Side-chain replacements in a nanobody directed at ribonuclease P protein component 1

The target was archaeal ribonuclease P protein component 1, with the sequence: MTRKTITMHELIGLKVKVINSSHPGLIGIEGYVIDETRNTLTILGEKVWIVPKNVAEFEFEIDDKKIRIKGEELIGRPEMRLKKR

The starting binder was a nanobody, numbered sequentially along its chain: EVQLVESGGGVVQPGRSLRLSCAASGFTFEKGTMHWVRQAPGKGLEWIGNIRESGHIAYNPSLKSLVTISRDDSTNTLYLQMNSLRAEDTAIYYCAKFRDDNSDYDRHKYEFYWGKGTLVTVSS

All structures and changes in binding were computed predictions, and none was measured in the laboratory.

The first trial made Ala58Val + Phe98His in the binder. Ala58, in CDR2, had grazed target Glu10 and Ile12, while Phe98, in CDR3, had rested on target Ile34, Thr42 and Val48. In the prediction, the pair seemed unfavorable to binding relative to the parent, meaning the best design so far. Neither new residue could be placed reliably. Histidine may have been too polar for this largely hydrophobic patch, although valine could also have been responsible.

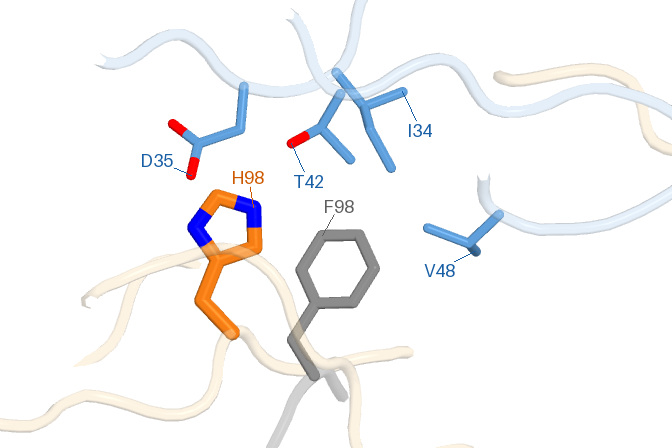
Phe98His is shown with target Ile34, Asp35, Thr42 and Val48, the old side chain in gray, the new in orange and the target residues in blue. In every panel, a dashed line is a polar contact in that particular model; a bond that most other predictions lack is treated as absent in the text.

The second trial introduced His35Tyr + Phe98Leu. Binder His35, in CDR1, had lightly touched target Ile34, part of the patch beneath Phe98. Owing to these replacements, the modelled complex weakened greatly. No dependable pose emerged, so contacts could not explain the loss.

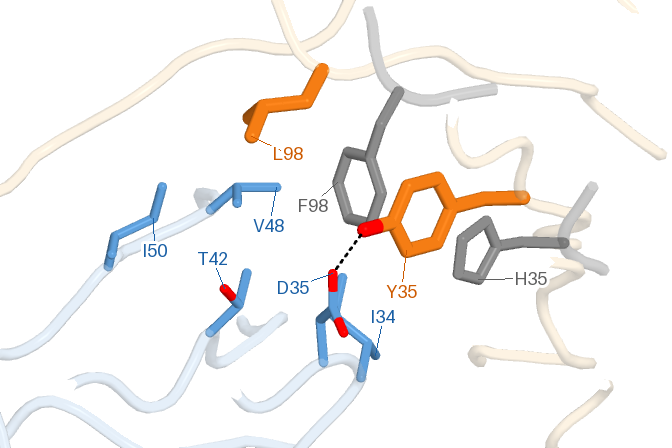
His35Tyr + Phe98Leu is shown with target Ile34, Asp35, Thr42, Val48 and Ile50.

In the third trial, Tyr105Gln + His108Lys changed two CDR3 residues, of which Tyr105 had no persistent contact and His108 only brushed target Ile50. In short, the prediction was likely no change. Glutamine stayed free and lysine kept the marginal contact, suggesting that neither position contributed much in this parent.

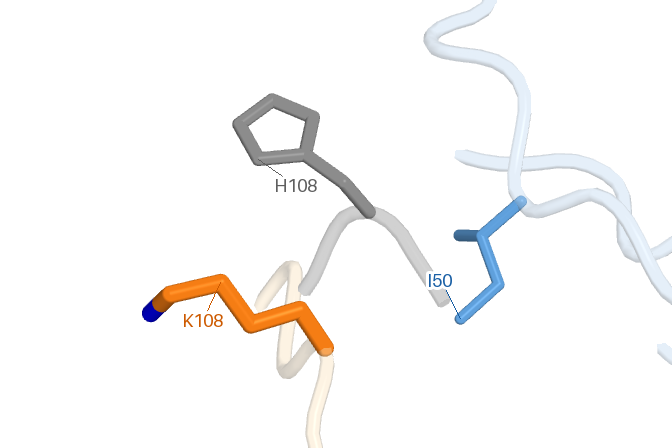
His108Lys is shown with target Ile50, the old binder superimposed on the new pose.

The fourth trial tested Phe98Leu + Lys109Pro, removing the ring that lay against target Ile34, Thr42 and Val48 and a lysine with no regular partner. With both in place, the target was predicted to be engaged about as well as by the parent, which was retained. Leu98 reached only target Val48, but Pro109 met target Lys47 and Trp49, and binder Asn50 and Arg107 gained hydrogen bonds to the target. These gains may have offset the smaller side chain. The tolerance of Leu98 here also cast suspicion on His35Tyr in the second trial.

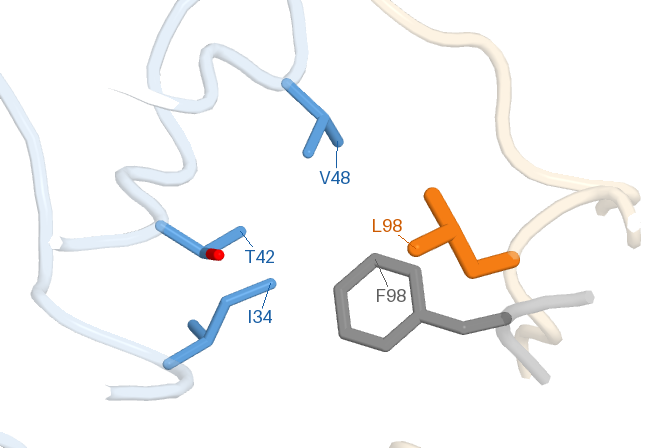
Phe98Leu is shown with target Ile34, Thr42 and Val48.

The fifth trial made Ala58Tyr + Arg107Pro. Ala58 had scarcely reached target Glu10 and Ile12, and Arg107 had no lasting contact. With this pair on the binder, predicted binding rose sharply, and the design became the parent. Tyr58 lay against both Glu10 and Ile12, whereas Pro107 found no steady partner. The aromatic ring probably covered surface that alanine had left open, although proline may also have helped by stiffening CDR3.

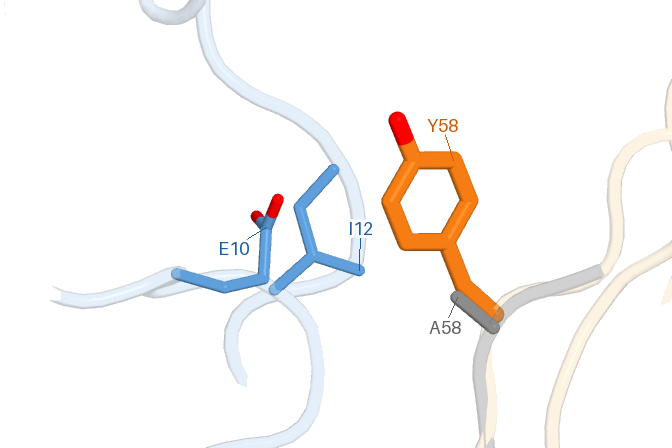
Ala58Tyr is shown with target Glu10 and Ile12.

The sixth trial introduced Tyr105Pro + Phe112Ala. Tyr105 had remained unengaged, while Phe112 had covered target Ile34, Leu44 and Val48. The pair probably impaired binding, and by a large predicted margin. The binder shifted, Ala112 held no steady contact, and Pro105 only skimmed target Pro52, Asn54 and Val55. Removing a large nonpolar group from the target's hydrophobic strands was the likeliest cause.

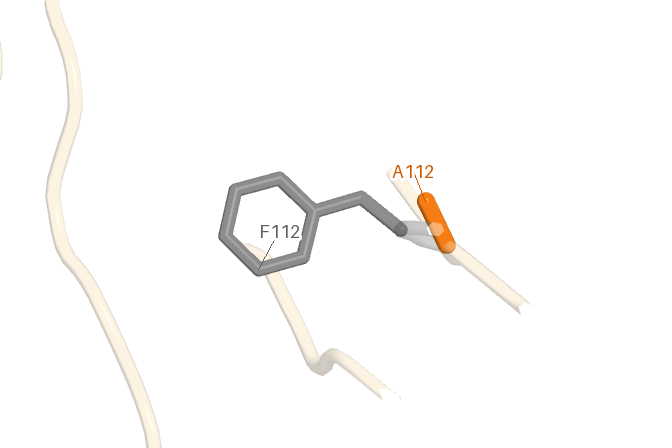
Phe112Ala is shown with the old binder superimposed on the new pose and no target residue near enough to draw.

In the seventh trial, Tyr58Met + Tyr59Asn replaced the ring on target Glu10 and Ile12 and its neighbor, which had grazed target Ile12 and Gly13. Placed in the parent, the pair appeared strongly unfavorable to modelled binding. Met58 still met Glu10 and Ile12, and Asn59 still brushed Gly13, so the contacts explained little. A flexible chain may have substituted poorly for a flat ring, or Tyr59 may have supported CDR2.

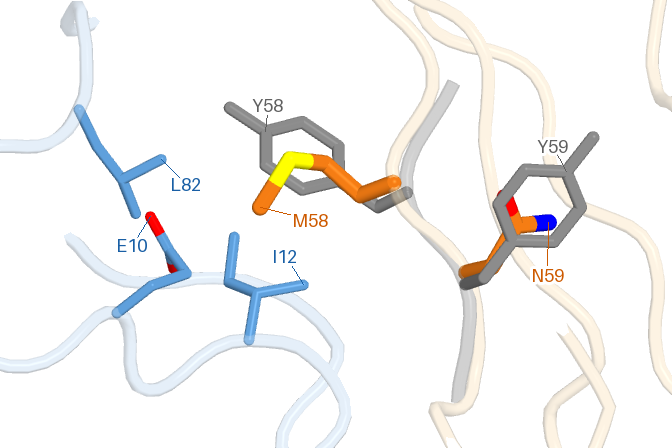
Tyr58Met + Tyr59Asn is shown with target Glu10, Ile12 and Leu82.

The eighth trial tested Asn50Val + Tyr58Leu in CDR2, where Asn50 had just reached target Ile34 and Tyr58 had spanned target Glu10 and Ile12. The predicted complex weakened as a result. The binder moved, Val50 had no stable contact, and Leu58 kept only Ile12. Hydrophobicity alone thus seemed insufficient at position 58, though the loss of Asn50 could have contributed.

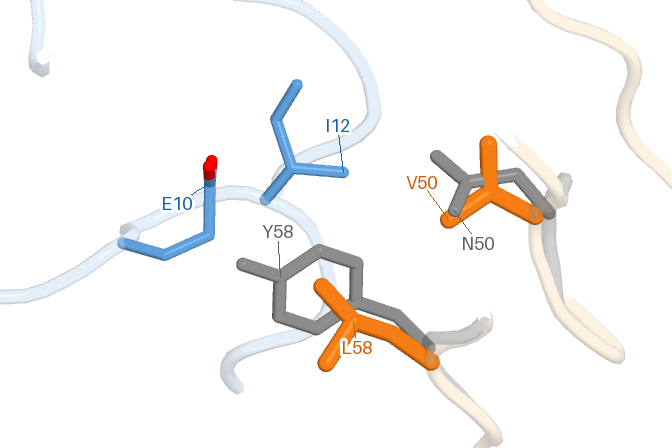
Asn50Val + Tyr58Leu is shown with target Glu10 and Ile12, the old binder superimposed on the new pose.

The ninth trial made Tyr105Pro + Tyr110Val. In the parent, Tyr105 had no consistent partner and Tyr110 leaned on target Ile50. The prediction, in brief, was likely much better binding, and this design became the parent. Pro105 settled against target Thr37, Thr40 and Ile50, and Val110 against target Val48 and Ile50. Binder Asn50 gained a hydrogen bond to the backbone of target Ile34, and framework Leu45 met target Leu44 as Phe112 left it. The two compact residues probably let CDR3 fit the strands more closely, though their shares could not be separated. The result also pointed to Phe112Ala as the liability in the sixth trial.

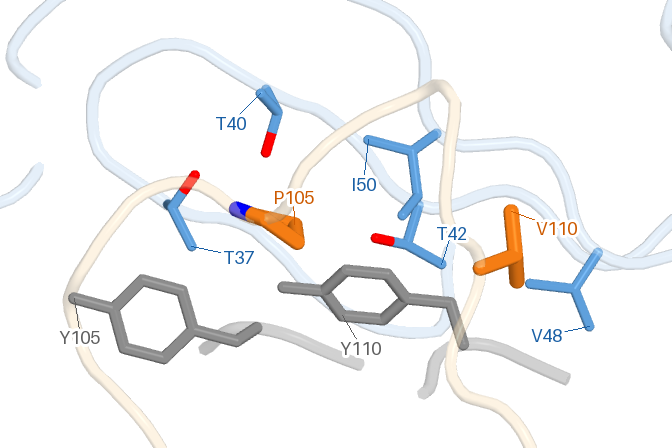
Tyr105Pro + Tyr110Val is shown with target Thr37, Thr40, Thr42, Val48 and Ile50.

The tenth trial introduced Ser103Tyr + Phe112Leu. Ser103 had lightly touched target Thr37, and Phe112 had rested on target Ile34 and Val48. With these in place, the target was expected to be engaged far worse than by the parent. Tyr103 reached target Arg77, but Leu112 kept only Val48, and binder Asp104 lost hydrogen bonds to target Thr37 and the Asn39 backbone. The new contact apparently could not repay these losses along CDR3.

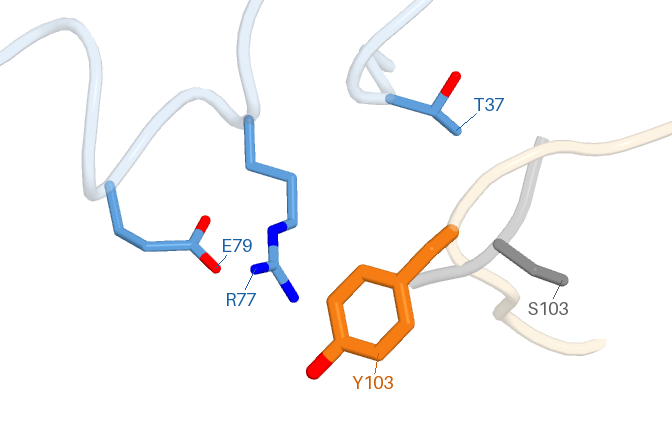
Ser103Tyr is shown with target Thr37, Arg77 and Glu79.

In the eleventh trial, Arg52Leu + Phe112Leu replaced a CDR2 arginine that formed a salt bridge with target Asp35, along with the ring on target Ile34 and Val48. Computed binding went down against the parent. Leu52 lay against target Lys84, Leu112 again held only Val48, and binder Asn50 lost its hydrogen bond to the target backbone. Both the missing charge pair and the reduced hydrophobic cover plausibly mattered.

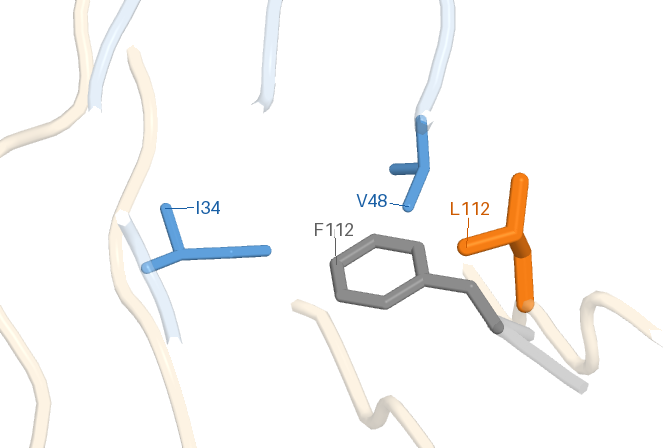
Phe112Leu is shown with target Ile34 and Val48.

The twelfth trial tested Asp106Tyr + Pro107Ala. Asp106 had skimmed target Ile50, while Pro107 had by now come to rest on target Ile50 and Pro52. According to the prediction, the pair probably impaired binding severely. Neither new residue maintained contact, and binder Asp104 again lost hydrogen bonds to target Thr37 and Asn39. Proline may have supplied both a nonpolar surface and a loop shape that positioned Asp104, although the added tyrosine could also have disturbed the loop.

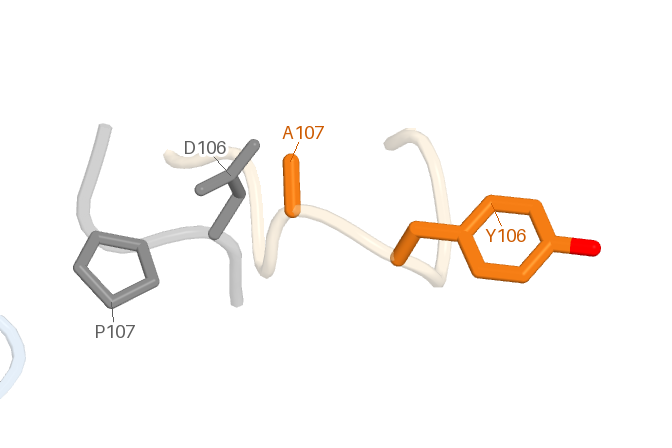
Asp106Tyr + Pro107Ala is shown with the old binder superimposed on the new pose and no target residue within drawing range.

The thirteenth trial made Arg52Tyr + Pro105Leu. Arg52 had paired with target Asp35, and Pro105 had sat against target Thr37, Thr40 and Ile50. The combination seemed unfavorable to predicted binding. Tyr52 formed hydrogen bonds with target Asp35 and Arg85, but Leu105 had no settled contact and binder Asp104 lost its hold on target Asn39. Neutral tyrosine may not have matched the salt bridge, and leucine may have loosened the turn.

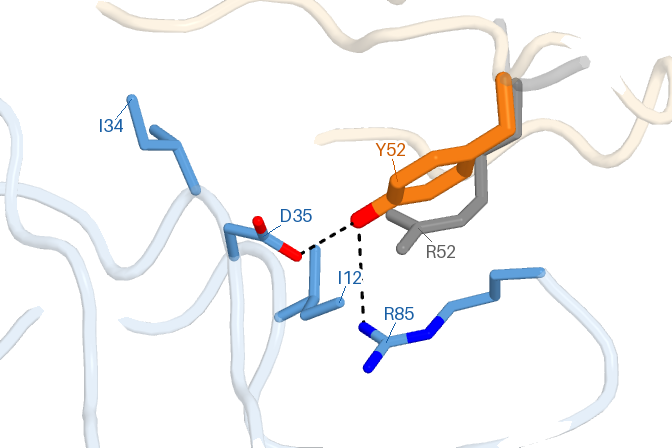
Arg52Tyr is shown with target Ile12, Ile34, Asp35 and Arg85.

The fourteenth trial introduced Tyr58Val + Asp104Glu. Tyr58 had covered target Glu10 and Ile12, while Asp104 had hydrogen-bonded to target Thr37 and Asn39 and nestled against Asn39 and Thr40. With these replacements the modelled complex weakened. Val58 retained only Ile12, Glu104 retained only Thr37, and binder Pro105 parted from target Thr40. Like leucine before it, valine seemed unable to span the surface that tyrosine covered, though the longer acid may have added to the loss.

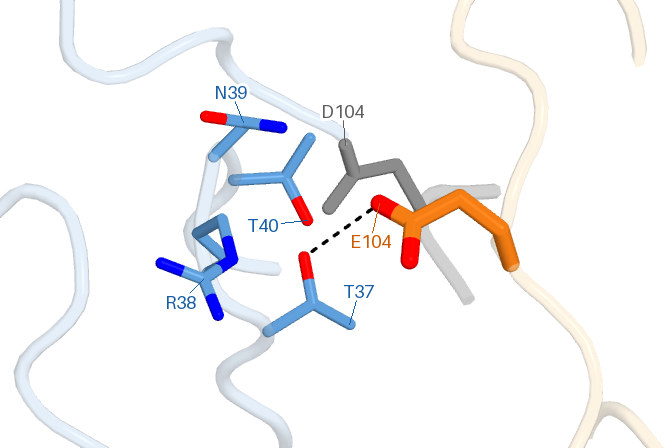
Asp104Glu is shown with target Thr37, Arg38, Asn39 and Thr40.

In the fifteenth trial, Val110Arg + Phe112Ala changed two residues that together had covered target Ile34, Val48 and Ile50. Put briefly, much worse binding was predicted. The binder changed position, Arg110 found no stable partner, and Ala112 only grazed Val48. A charged chain and a methyl group were presumably poor matches for these branched, nonpolar residues.

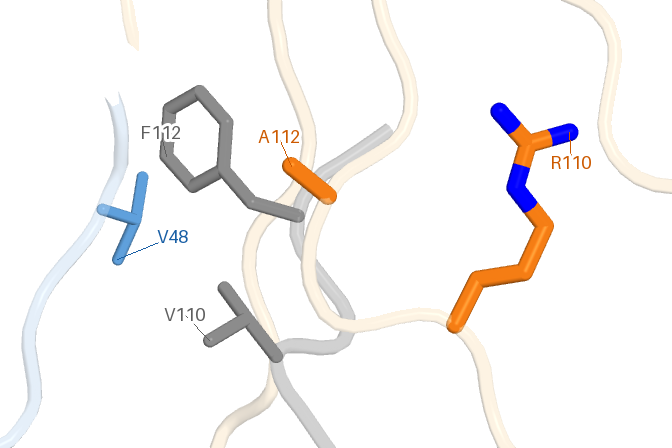
Val110Arg + Phe112Ala is shown with target Val48, the old binder superimposed on the new pose.

The sixteenth trial tested His56Thr + Phe112Ala. His56, in CDR2, had lain against target Lys84, and Phe112 against target Ile34 and Val48. With the pair in place, the target was engaged worse in the model than by the parent. Thr56 lost its contact and Ala112 hardly reached Val48. Binder Phe98 moved from target Asp35 and Thr42 onto Ile34 and Val48, apparently filling in for the missing ring at the cost of its own contacts.

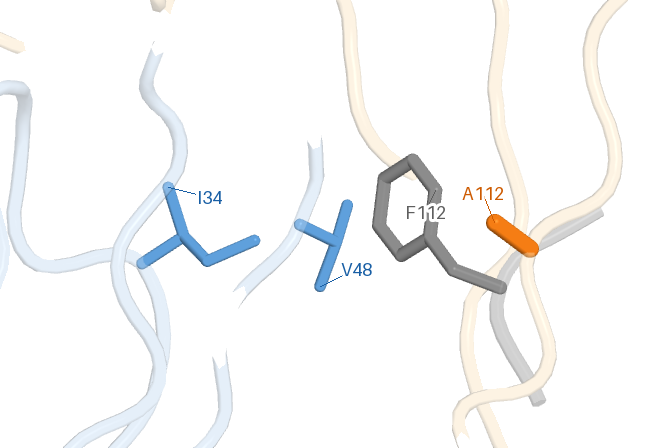
Phe112Ala is shown with target Ile34 and Val48.

The seventeenth trial made Asn50Asp + Asp104Glu. Asn50 had hydrogen-bonded to the backbone of target Ile34, and Asp104 to target Thr37 and Asn39. Predicted binding was essentially flat, and the parent was kept. Asp50 merely brushed Ile34, but binder Arg52 took over the bond to that backbone. Glu104 bonded to target Thr37 and the backbones of Arg38 and Asn39. The polar network seemed able to rearrange, which made Tyr58Val the likelier cause of the loss in the fourteenth trial.

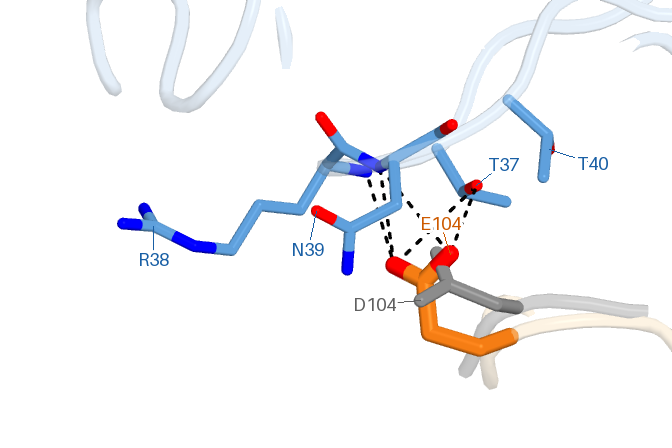
Asp104Glu is shown beside target Thr37, Arg38, Asn39 and Thr40.

The eighteenth trial introduced Arg52Gln + Tyr58Arg, replacing the partner of target Asp35 and the ring over target Glu10 and Ile12. The pair probably impaired binding, as computed. Gln52 only skimmed target Lys83, and binder Asn50 lost its bond to target Ile34. Arg58 kept both of tyrosine's contacts and added a salt bridge to Glu10 and a hydrogen bond to the backbone of target Leu82. The new charge pair apparently did not compensate for what was lost around Asp35.

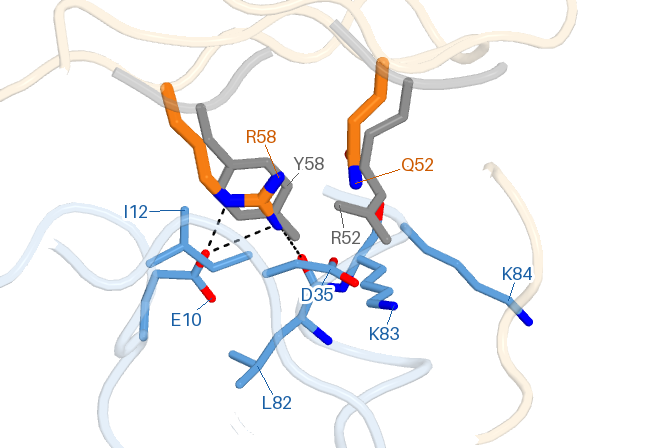
Arg52Gln + Tyr58Arg is shown with target Glu10, Ile12, Asp35, Leu82, Lys83 and Lys84.

The best design carried Ala58Tyr + Tyr105Pro + Arg107Pro + Tyr110Val, from the fifth and ninth trials. It was predicted to bind far better than the starting nanobody, through a confidently modelled interface, and had the sequence: EVQLVESGGGVVQPGRSLRLSCAASGFTFEKGTMHWVRQAPGKGLEWIGNIRESGHIYYNPSLKSLVTISRDDSTNTLYLQMNSLRAEDTAIYYCAKFRDDNSDPDPHKVEFYWGKGTLVTVSS

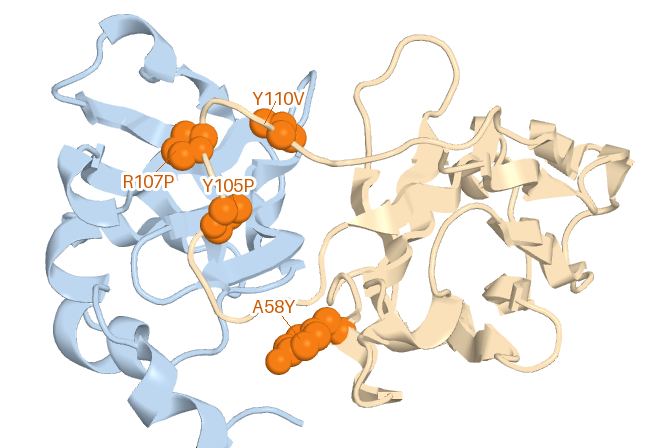
The whole final complex is shown with the target in pale blue, the binder in pale orange and the side chains that differ from the start as orange spheres.

Taken together, the predictions favored a binder that covered the target's hydrophobic strands and made polar contacts at their edges. Because replacements came in pairs, the preference at each position remained an inference. The central cover came from phenylalanine at binder position 112, over target Ile34 and Val48, and a compact nonpolar valine at 110, over target Val48 and Ile50, with binder His35 and Phe98 alongside. Framework Val37, Leu45, Trp47 and Trp114 surrounded target Leu44, and Trp47 extended to target Ile12, Gly13, Tyr32 and Ile34, but these binder positions were never varied.

Around this center, the predictions favored tyrosine at binder position 58 against target Glu10 and Ile12, arginine at 52 opposite target Asp35, and a hydrogen-bond donor such as Asn50 for the backbone of target Ile34. In CDR3 they favored prolines at 105 and 107 against target Ile50, and accepted either aspartate or, alongside Asp50, glutamate at 104 for bonding to target Thr37 and Asn39. They argued against shrinking Phe112, exchanging Tyr58 for a nonaromatic residue, neutralizing Arg52 or removing either proline, and more tentatively against tyrosine at 35 or arginine at 110. New contacts with the target's C-terminal residues did not make up for such losses in predicted binding.